# Tuning a nanobody against a DUF5640 domain-containing protein

The starting nanobody (VHH) sat across the C-terminal strands and loops of its target, a DUF5640 domain-containing protein. Every structure here is a model, and every statement about binding comes from a computed assessment of the interface, not an experiment.

Target: MKQFYLLAIVATLITACDGLKAIPSEKKSYIGTWQGEYMAITITSDAKINYKYKKDTVSKTIQAPIFEFIGNDFKVSVSGLNTVFVVSKVPYFEDGVWKMVIDDQLVIRKNALYL

Starting nanobody: QVQLVESGGGLVQAGGSLRLSCAASGFTVSNVDMHWYRQAPGKEREWVAAIEFDGDETHYADSVKGRFTISRDNAKNTVYLQMNSLKPEDTAVYYCNVLDVGESGTLEYYWGQGTQVTVSA

Structure prediction before any mutation:
Amino acid sequence: MKQFYLLAIVATLITACDGLKAIPSEKKSYIGTWQGEYMAITITSDAKINYKYKKDTVSKTIQAPIFEFIGNDFKVSVSGLNTVFVVSKVPYFEDGVWKMVIDDQLVIRKNALYL
Amino acid sequence: QVQLVESGGGLVQAGGSLRLSCAASGFTVSNVDMHWYRQAPGKEREWVAAIEFDGDETHYADSVKGRFTISRDNAKNTVYLQMNSLKPEDTAVYYCNVLDVGESGTLEYYWGQGTQVTVSA
Repeated sequence: MKQFYLLAIVATLITACDGLKAIPSEKKSYIGTWQGEYMAITITSDAKINYKYKKDTVSKTIQAPIFEFIGNDFKVSVSGLNTVFVVSKVPYFEDGVWKMVIDDQLVIRKNALYL
Repeated sequence: QVQLVESGGGLVQAGGSLRLSCAASGFTVSNVDMHWYRQAPGKEREWVAAIEFDGDETHYADSVKGRFTISRDNAKNTVYLQMNSLKPEDTAVYYCNVLDVGESGTLEYYWGQGTQVTVSA
């Protein structure tokens, strides 16, 4: 009596996400260095971030490529773990400055270093 | 030391034109967003125009769109406001401005002394 195990191989097609090589044109306004009360984030034209957070004794730093935009939000991968940055208010110009709300913080776009 | 010196204001009849200049020192105008504000007598200072350091994109208050043009000359470290089709409502002291964003997201505004624009009916 031969026992045959019917192994149903569910081939999950994991689409390889190579990460973005550049910020999409419709997200161009995200590019820049943004400063809030507890965080700063630099978003580059080649779709990379440099994120710093410091509040009380909590400190985080993330340097990672952006893998994809999910609506207004974007996802990065750090050491095999995905992190989603929630952009609840996309970049907007108000009273002479660019602002956005990201990670529940109001951030303001900085000038270059020579000021 | 950041310094901004506005010039080019004056008295002009309605429908006329003026060009304001803002000479900057202590920083390079191509590295920062530059702004014009104005303050009419008895009113709050209001934003008028901006030019972004990256890509030279320009922004205008609705009240001046199509009539005013902000520009800069990086070689002269100078920002301009070309004002056309002037109206009596444009009468104000015009200020050049730059702002810095501190580590906690605080804003520090740098102002010039201003230049008076008076538009007669």

Numbering is sequential along each chain, and residues belong to the nanobody unless marked as the target's.

In CDR1, Phe27, Asn31 and Val32 lay against the target's tail, while Asp33 formed a salt bridge with target Arg109. Glu52 in CDR2 paired with the same arginine and hydrogen-bonded to target Trp98. Trp47, Ala50 and His59 gathered around target Phe93. CDR3 covered target Gln35, Val97, Ile108 and Lys110.

Each trial was compared with the best design up to that point, called the parent sequence.

## Trial 1: F27L/L99P

Phe27 rested on target Leu115, while Leu99 touched target Val97 and made a backbone hydrogen bond with target Asn111. Predicted binding was essentially unchanged, so the parent stayed. Leu27 only grazed target Leu113, and Asn31 left target Tyr114. Pro99 kept both of leucine's interactions, suggesting that another nonpolar side chain could serve there.

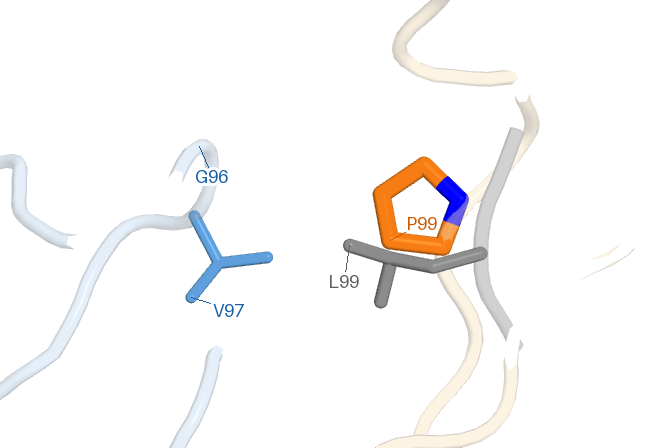
L99P beside target Gly96 and Val97, with the old side chain gray, the new one orange and target residues blue. Dashes in these pictures mark polar contacts in a single prediction; a bond that most other predictions lack is treated as absent in the text.

## Trial 2: F27W/L107I

Phe27 lay against target Leu115, and Leu107 against target Ile108. The pair was predicted to diminish binding and was dropped. The variant could not be placed reliably, so contacts offer no explanation. Tryptophan's bulk or isoleucine's branching may have fitted poorly.

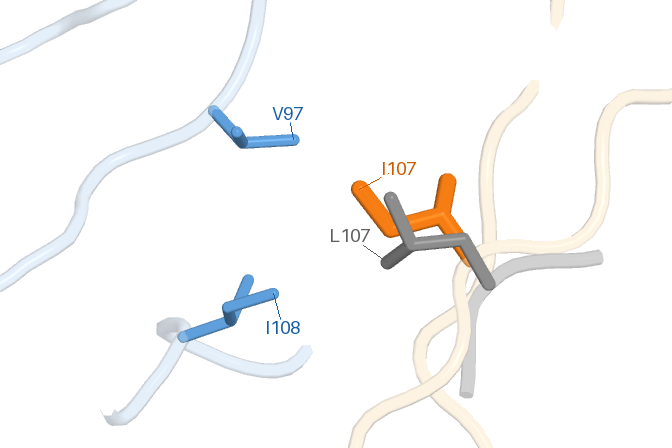
L107I near target Val97 and Ile108.

## Trial 3: V98A/E103S/G105R

Val98 brushed target Asn111 and Leu115, Glu103 had a backbone hydrogen bond with target Gln35, and Gly105 skimmed target Gln35, Gly36 and Ile108. Computed binding fell sharply, and no dependable pose emerged. Arginine may have crowded a spot suited to glycine, though any of the three could be responsible.

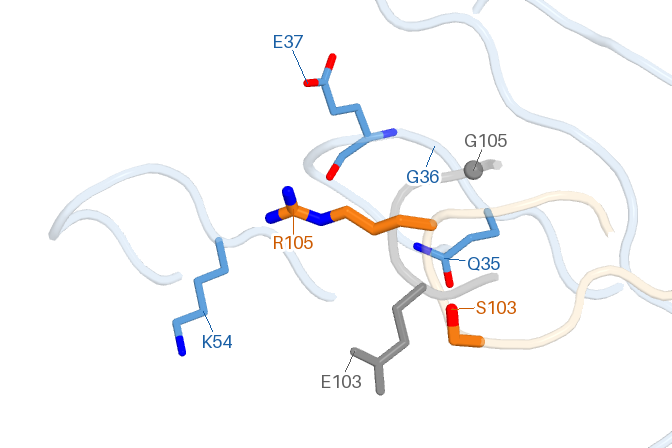
G105R and E103S, laid onto the parent's pose, near target Gln35, Gly36, Glu37 and Lys54.

## Trial 4: D100G/S104G

Asp100 leaned on target Leu115, and Ser104 lightly met the target's Gln35–Glu37 stretch. Predicted binding was weaker, and the parent was kept. With the pose uncertain, one can only suspect that the added glycines loosened CDR3 or that the aspartate was missed.

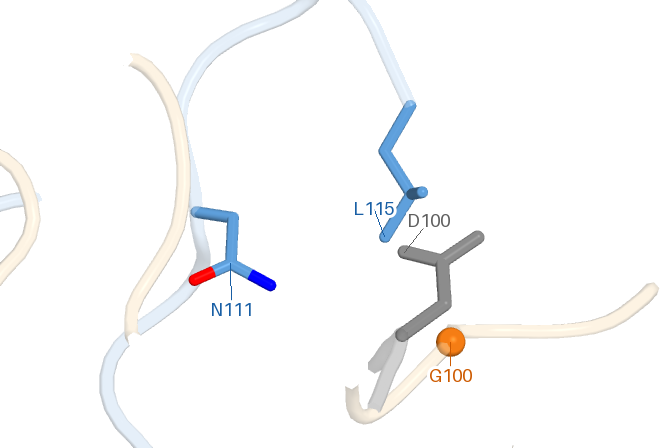
D100G, overlaid on the parent's pose, near target Asn111 and Leu115.

## Trial 5: N31P/D100Y

Both original residues touched the target's tail, Asn31 at Tyr114 and Asp100 at Leu115. The result was a large predicted loss, with no trustworthy binding geometry. Proline could have distorted CDR1, or tyrosine could have been too large for the aspartate's place.

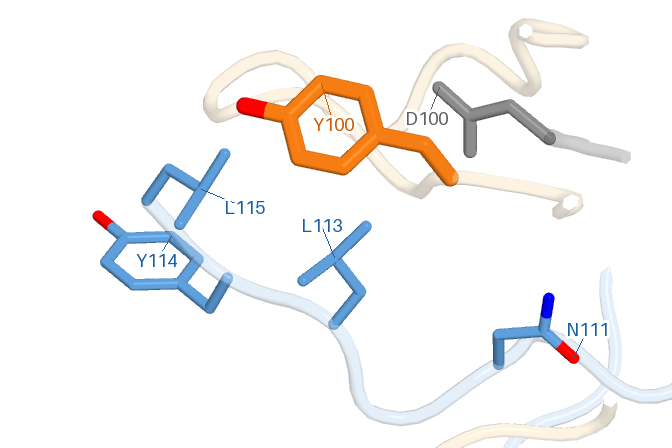
D100Y beside target Asn111, Leu113, Tyr114 and Leu115.

## Trial 6: E52I/G102N

Glu52 engaged target Trp98 and Arg109, whereas Gly102 hardly reached target Gln35. Computed binding held level, and the parent remained. Ile52 gave up the polar interactions and settled against target Phe93, while Asn102 stayed peripheral. Phe27, Val32 and Val98 picked up target Leu113 as some other tail contacts lapsed. Nonpolar packing may have offset the missing salt bridge.

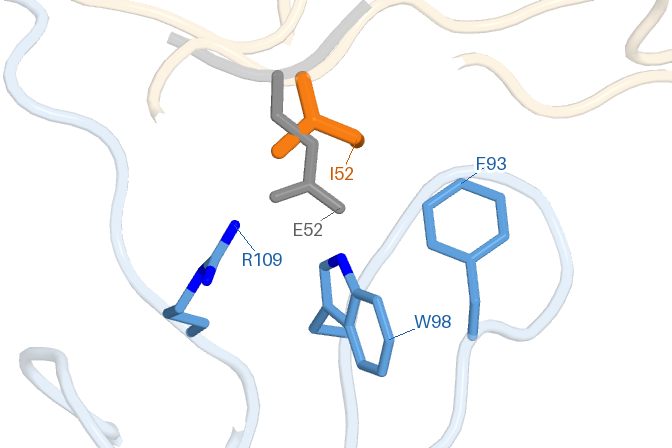
E52I among target Phe93, Trp98 and Arg109.

## Trial 7: A50Y/E52D

Ala50 sat on target Phe93, next to where Glu52 bonded with target Trp98 and Arg109. Predicted binding was about the same, so neither mutation was adopted. The shorter Asp52 scarcely reached the arginine, but Tyr50 hydrogen-bonded to both of glutamate's partners while still touching the phenylalanine. The tyrosine apparently took over the polar role.

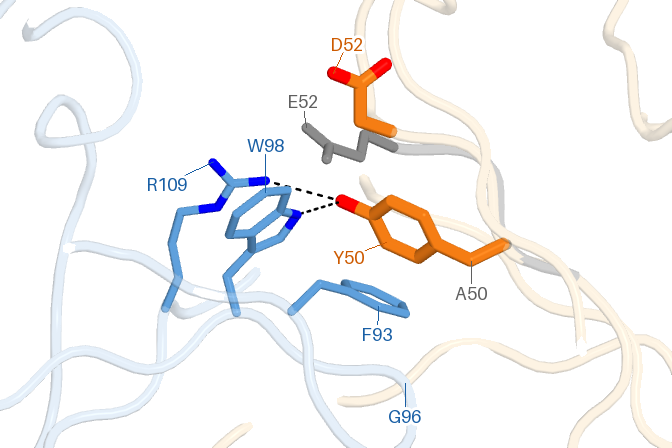
A50Y and E52D facing target Phe93, Gly96, Trp98 and Arg109.

## Trial 8: G102L/S104G

Gly102 and Ser104 made only glancing contact, the first with target Gln35 and the second with target Gln35 through Glu37. Together the mutations were predicted to boost binding, and this became the parent sequence. Both positions remained marginal, but Tyr110 gained contact with target Leu115 while Asn31 lost target Tyr114. Local contacts do not explain the gain; a change in CDR3's preferred shape might.

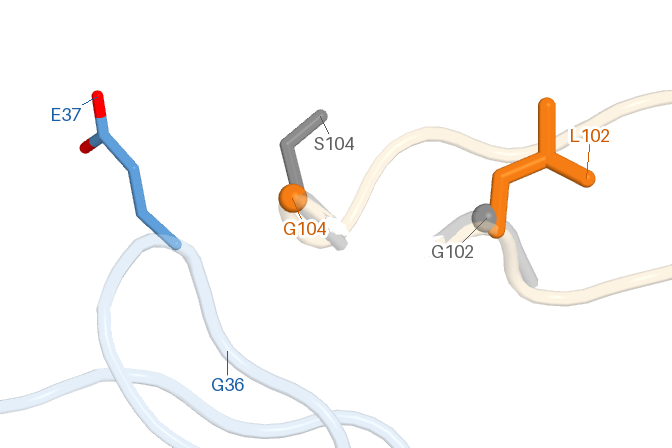
S104G and G102L near target Gly36 and Glu37.

## Trial 9: D33Y/D100V/E103L

Asp33 held target Arg109 by a salt bridge and target Asn111 by a backbone hydrogen bond. Asp100 touched target Leu115, and Glu103 grazed target Gln35. The trio was predicted to destabilize the complex severely, and no convincing pose was found. Removing three acidic groups beside a site bearing target Arg109 and Lys110 plausibly spoiled the charge match.

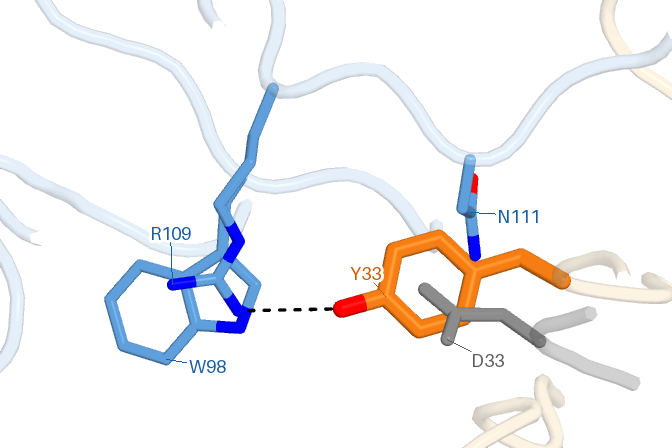
D33Y near target Trp98, Arg109 and Asn111.

## Trial 10: V32A/L99I

In the parent, Val32 contacted target Ala112, and Leu99 contacted target Val97 and Asn111. Computed binding hardly moved, leaving the parent in place. Ala32 met target Asn111, and Ile99 kept the valine contact while making a backbone hydrogen bond with that asparagine. Asn31 gained a backbone bond to target Ala112, but Phe27 and Val98 lost target Leu115, so the changes may have cancelled.

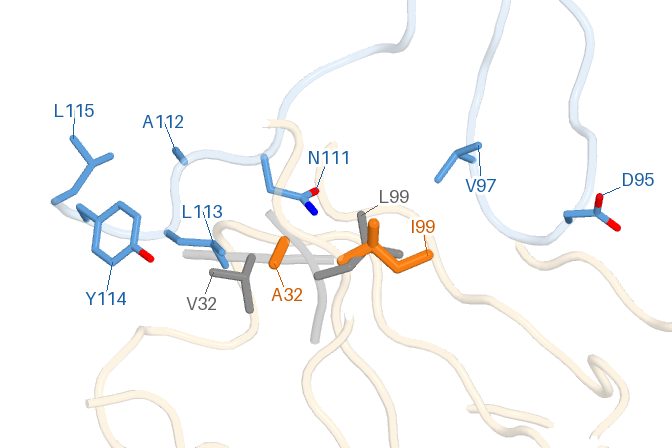
L99I and V32A alongside target Asp95, Val97 and the Asn111–Leu115 tail.

## Trial 11: L99I/Y109H

Leu99 lay against target Val97 and Asn111, while Tyr109 had no lasting target contact. Predicted binding was stronger, and both mutations were carried forward. Ile99 again combined packing on the valine with a backbone bond to the asparagine, and Asn31 again bonded to target Ala112. His109 stayed off the interface. Since L99I had brought no gain alongside V32A, the credit cannot simply go to isoleucine.

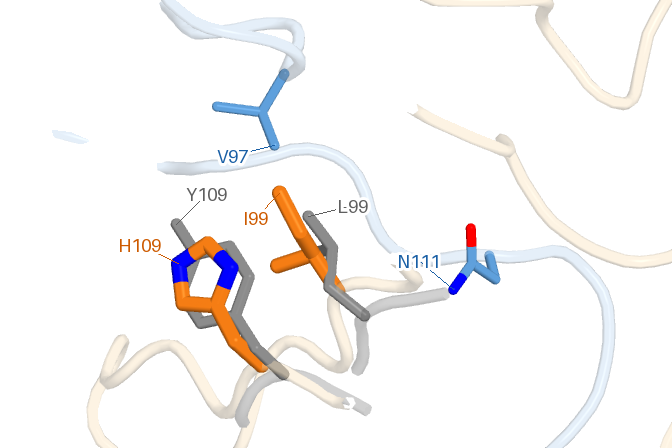
L99I and Y109H, shown with target Val97 and Asn111.

## Trial 12: E52D/G105L

Glu52 bonded with target Trp98 and Arg109, and Gly105 shared a backbone hydrogen bond with target Gly36. Computed binding went down, and the variant was set aside. Asp52 fell short of its partners, this time without Tyr50 to stand in. Leu105 touched target Gly36, Glu37 and Ile108 but lacked the backbone bond. The added packing seemingly did not repay the lost polar interactions.

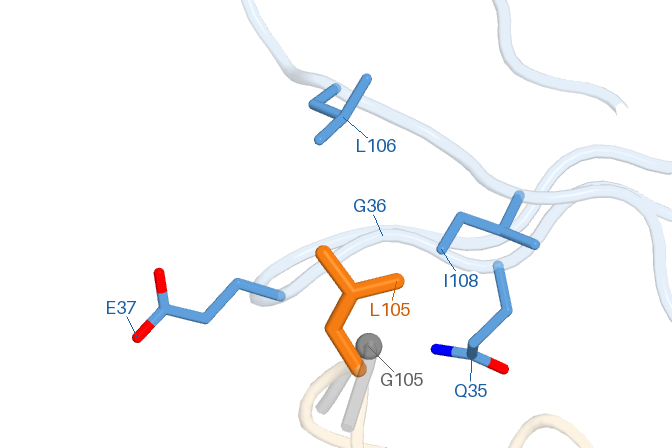
G105L near target Gln35, Gly36, Glu37, Leu106 and Ile108.

## Trial 13: V29F/V32A/E108Y

Val32 touched target Asn111 and Leu115, whereas Val29 and Glu108 had no consistent partner on the target. This set gave a predicted gain and became the parent sequence. Ala32 retained only the asparagine contact, and neither new aromatic engaged the target steadily. Thr28, however, now hydrogen-bonded to the backbone of target Leu113 and Leu115, while Asn31 lost its backbone bond to target Ala112. CDR1 may have been reshaped to hold the tail better.

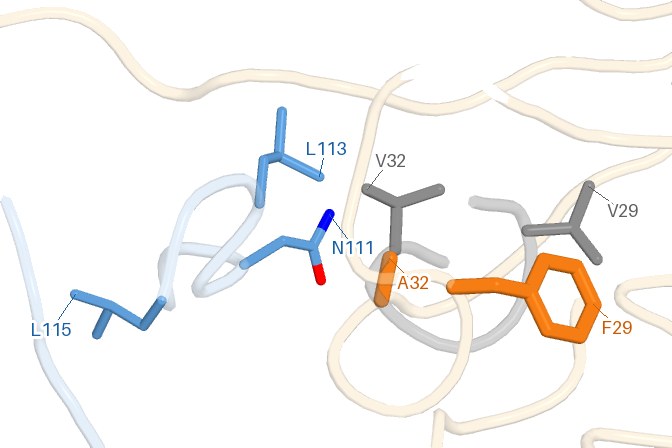
V32A and V29F, shown with target Asn111, Leu113 and Leu115.

## Trial 14: I99S/E103S

Ile99 made a backbone hydrogen bond with target Asn111, and Glu103 just reached target Gln35. Predicted binding was much weaker, so the parent stood. Ser99 kept its bond, and Ser103 even gained a backbone bond to the glutamine, so the contacts do not account for the drop. Lost nonpolar bulk at 99 or lost charge at 103 could.

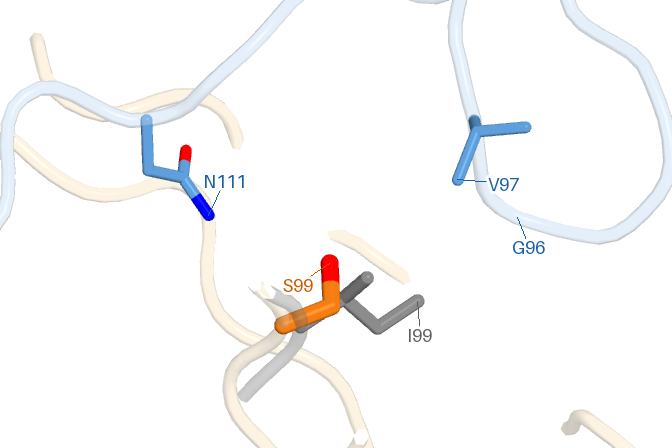
I99S beside target Gly96, Val97 and Asn111.

## Trial 15: I99G/L102V

Ile99 was bonded through its backbone to target Asn111, and Leu102 brushed target Gln35. Shrinking both was predicted to diminish binding greatly and left the pose unresolved. Glycine at 99 may have removed support for the base of CDR3, although the valine's share is unknown.

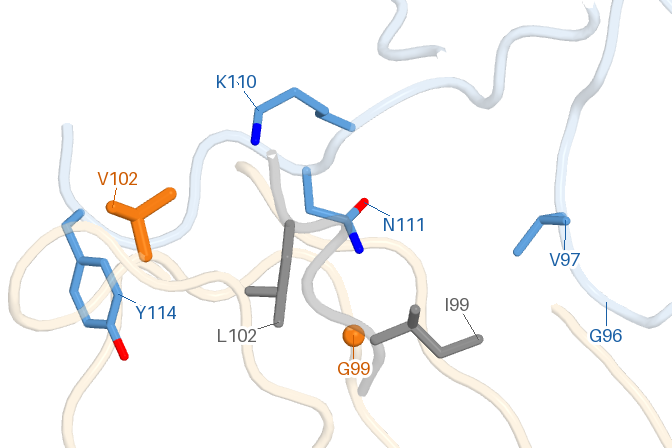
L102V and I99G, placed on the parent's pose, with target Gly96, Val97, Lys110, Asn111 and Tyr114.

## Trial 16: A50L/G104L

Ala50 rested on target Phe93, and Gly104 skirted target Gln35 through Glu37. The two leucines brought a predicted loss and were not kept. Leu50 still touched the phenylalanine, while Leu104 pressed on target Glu37. Position 50 had accommodated tyrosine, so a greasy side chain beside the target's acid is the likelier, though unproven, cause.

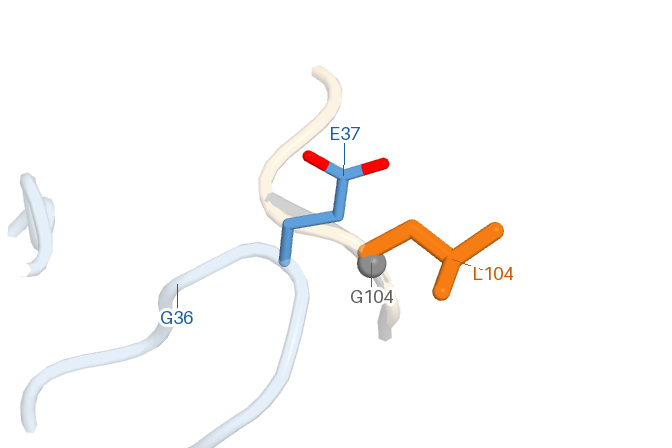
G104L next to target Gly36 and Glu37.

## Trial 17: G105P/L107N/Y110D

Leu107 sat against target Ile108, with Gly105 lightly touching target Gln35, Gly36 and Ile108, and Tyr110 grazing target Tyr114. Computed binding dropped steeply, and the complex could not be modelled with confidence. Proline restricts the backbone and the other two mutations replace hydrophobic bulk with polar groups, so each could have contributed.

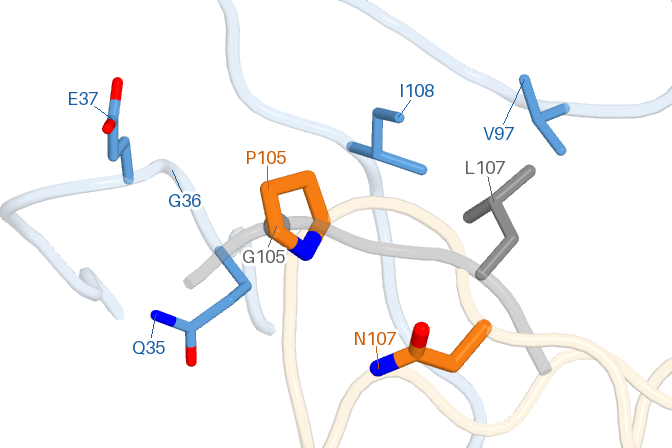
G105P and L107N near target Gln35, Gly36, Glu37, Val97 and Ile108.

## Trial 18: F29I/G104D

Phe29 made no regular target contact, and Gly104 lay loosely along target Gln35 through Glu37. The pair was predicted to destabilize the complex, and the parent was retained. Thr28 lost its hydrogen bonds to the target's tail, though Asn31 and Glu103 regained backbone bonds. That fits an indirect role for Phe29 in shaping CDR1, but Asp104 also put a like charge near target Glu37.

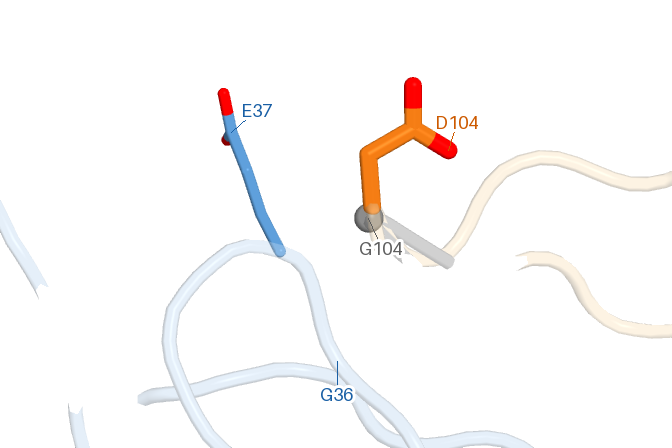
G104D next to target Gly36 and Glu37.

## Trial 19: E52Y/I99T

Glu52 paired with target Arg109 and Trp98, and Ile99 had its backbone bond to target Asn111. Predicted binding was far weaker, and the variant was discarded. Tyr52 touched and hydrogen-bonded to both partners, without a salt bridge, while Thr99 added a hydrogen bond to the asparagine. Since the salt bridge had been dispensable in trial 6, the polar side chain at 99 is a plausible culprit.

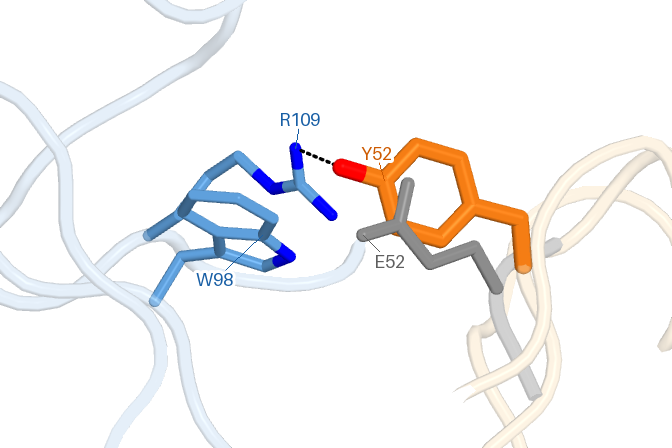
E52Y against target Trp98 and Arg109.

## What this target wants from a binder

The best design came from trial 13 and carried V29F/V32A/L99I/G102L/S104G/E108Y/Y109H. Its predicted binding was much stronger than the start's, and its interface was modelled with confidence.

Final nanobody: QVQLVESGGGLVQAGGSLRLSCAASGFTFSNADMHWYRQAPGKEREWVAAIEFDGDETHYADSVKGRFTISRDNAKNTVYLQMNSLKPEDTAVYYCNVIDVLEGGTLYHYWGQGTQVTVSA

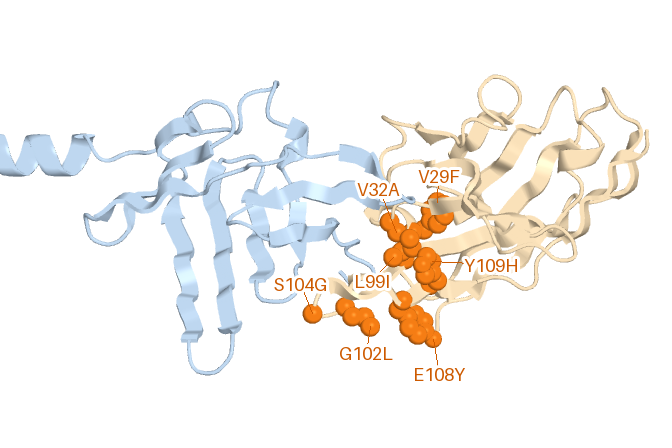
The final complex, with the target pale blue, the nanobody pale orange and mutated side chains as orange spheres.

The predictions favor an acidic Asp33 facing target Arg109, with Glu52 reaching that arginine and target Trp98, although Ile52 or the Tyr50/Asp52 pair could substitute. Trp47, Ala50 and His59 enclosed target Phe93, and nonpolar Val101 and Leu107 covered target Ile108. The target's tail was held largely through hydrogen bonds involving backbone atoms, from Thr28, Asn31, Asp33 and Ile99.

They also favor a nonpolar residue at 99, small residues at 104 and 105, and keeping Asp100 and Glu103. Variants with glycine, serine or threonine at 99, bulk at 105, or leucine or aspartate at 104 beside target Glu37 all had weaker predicted binding, so those choices are best avoided. Because mutations always came in groups, these preferences are inferences. The predicted gains mostly involved residues with little direct contact, which suggests that loop shape mattered as much as added contacts.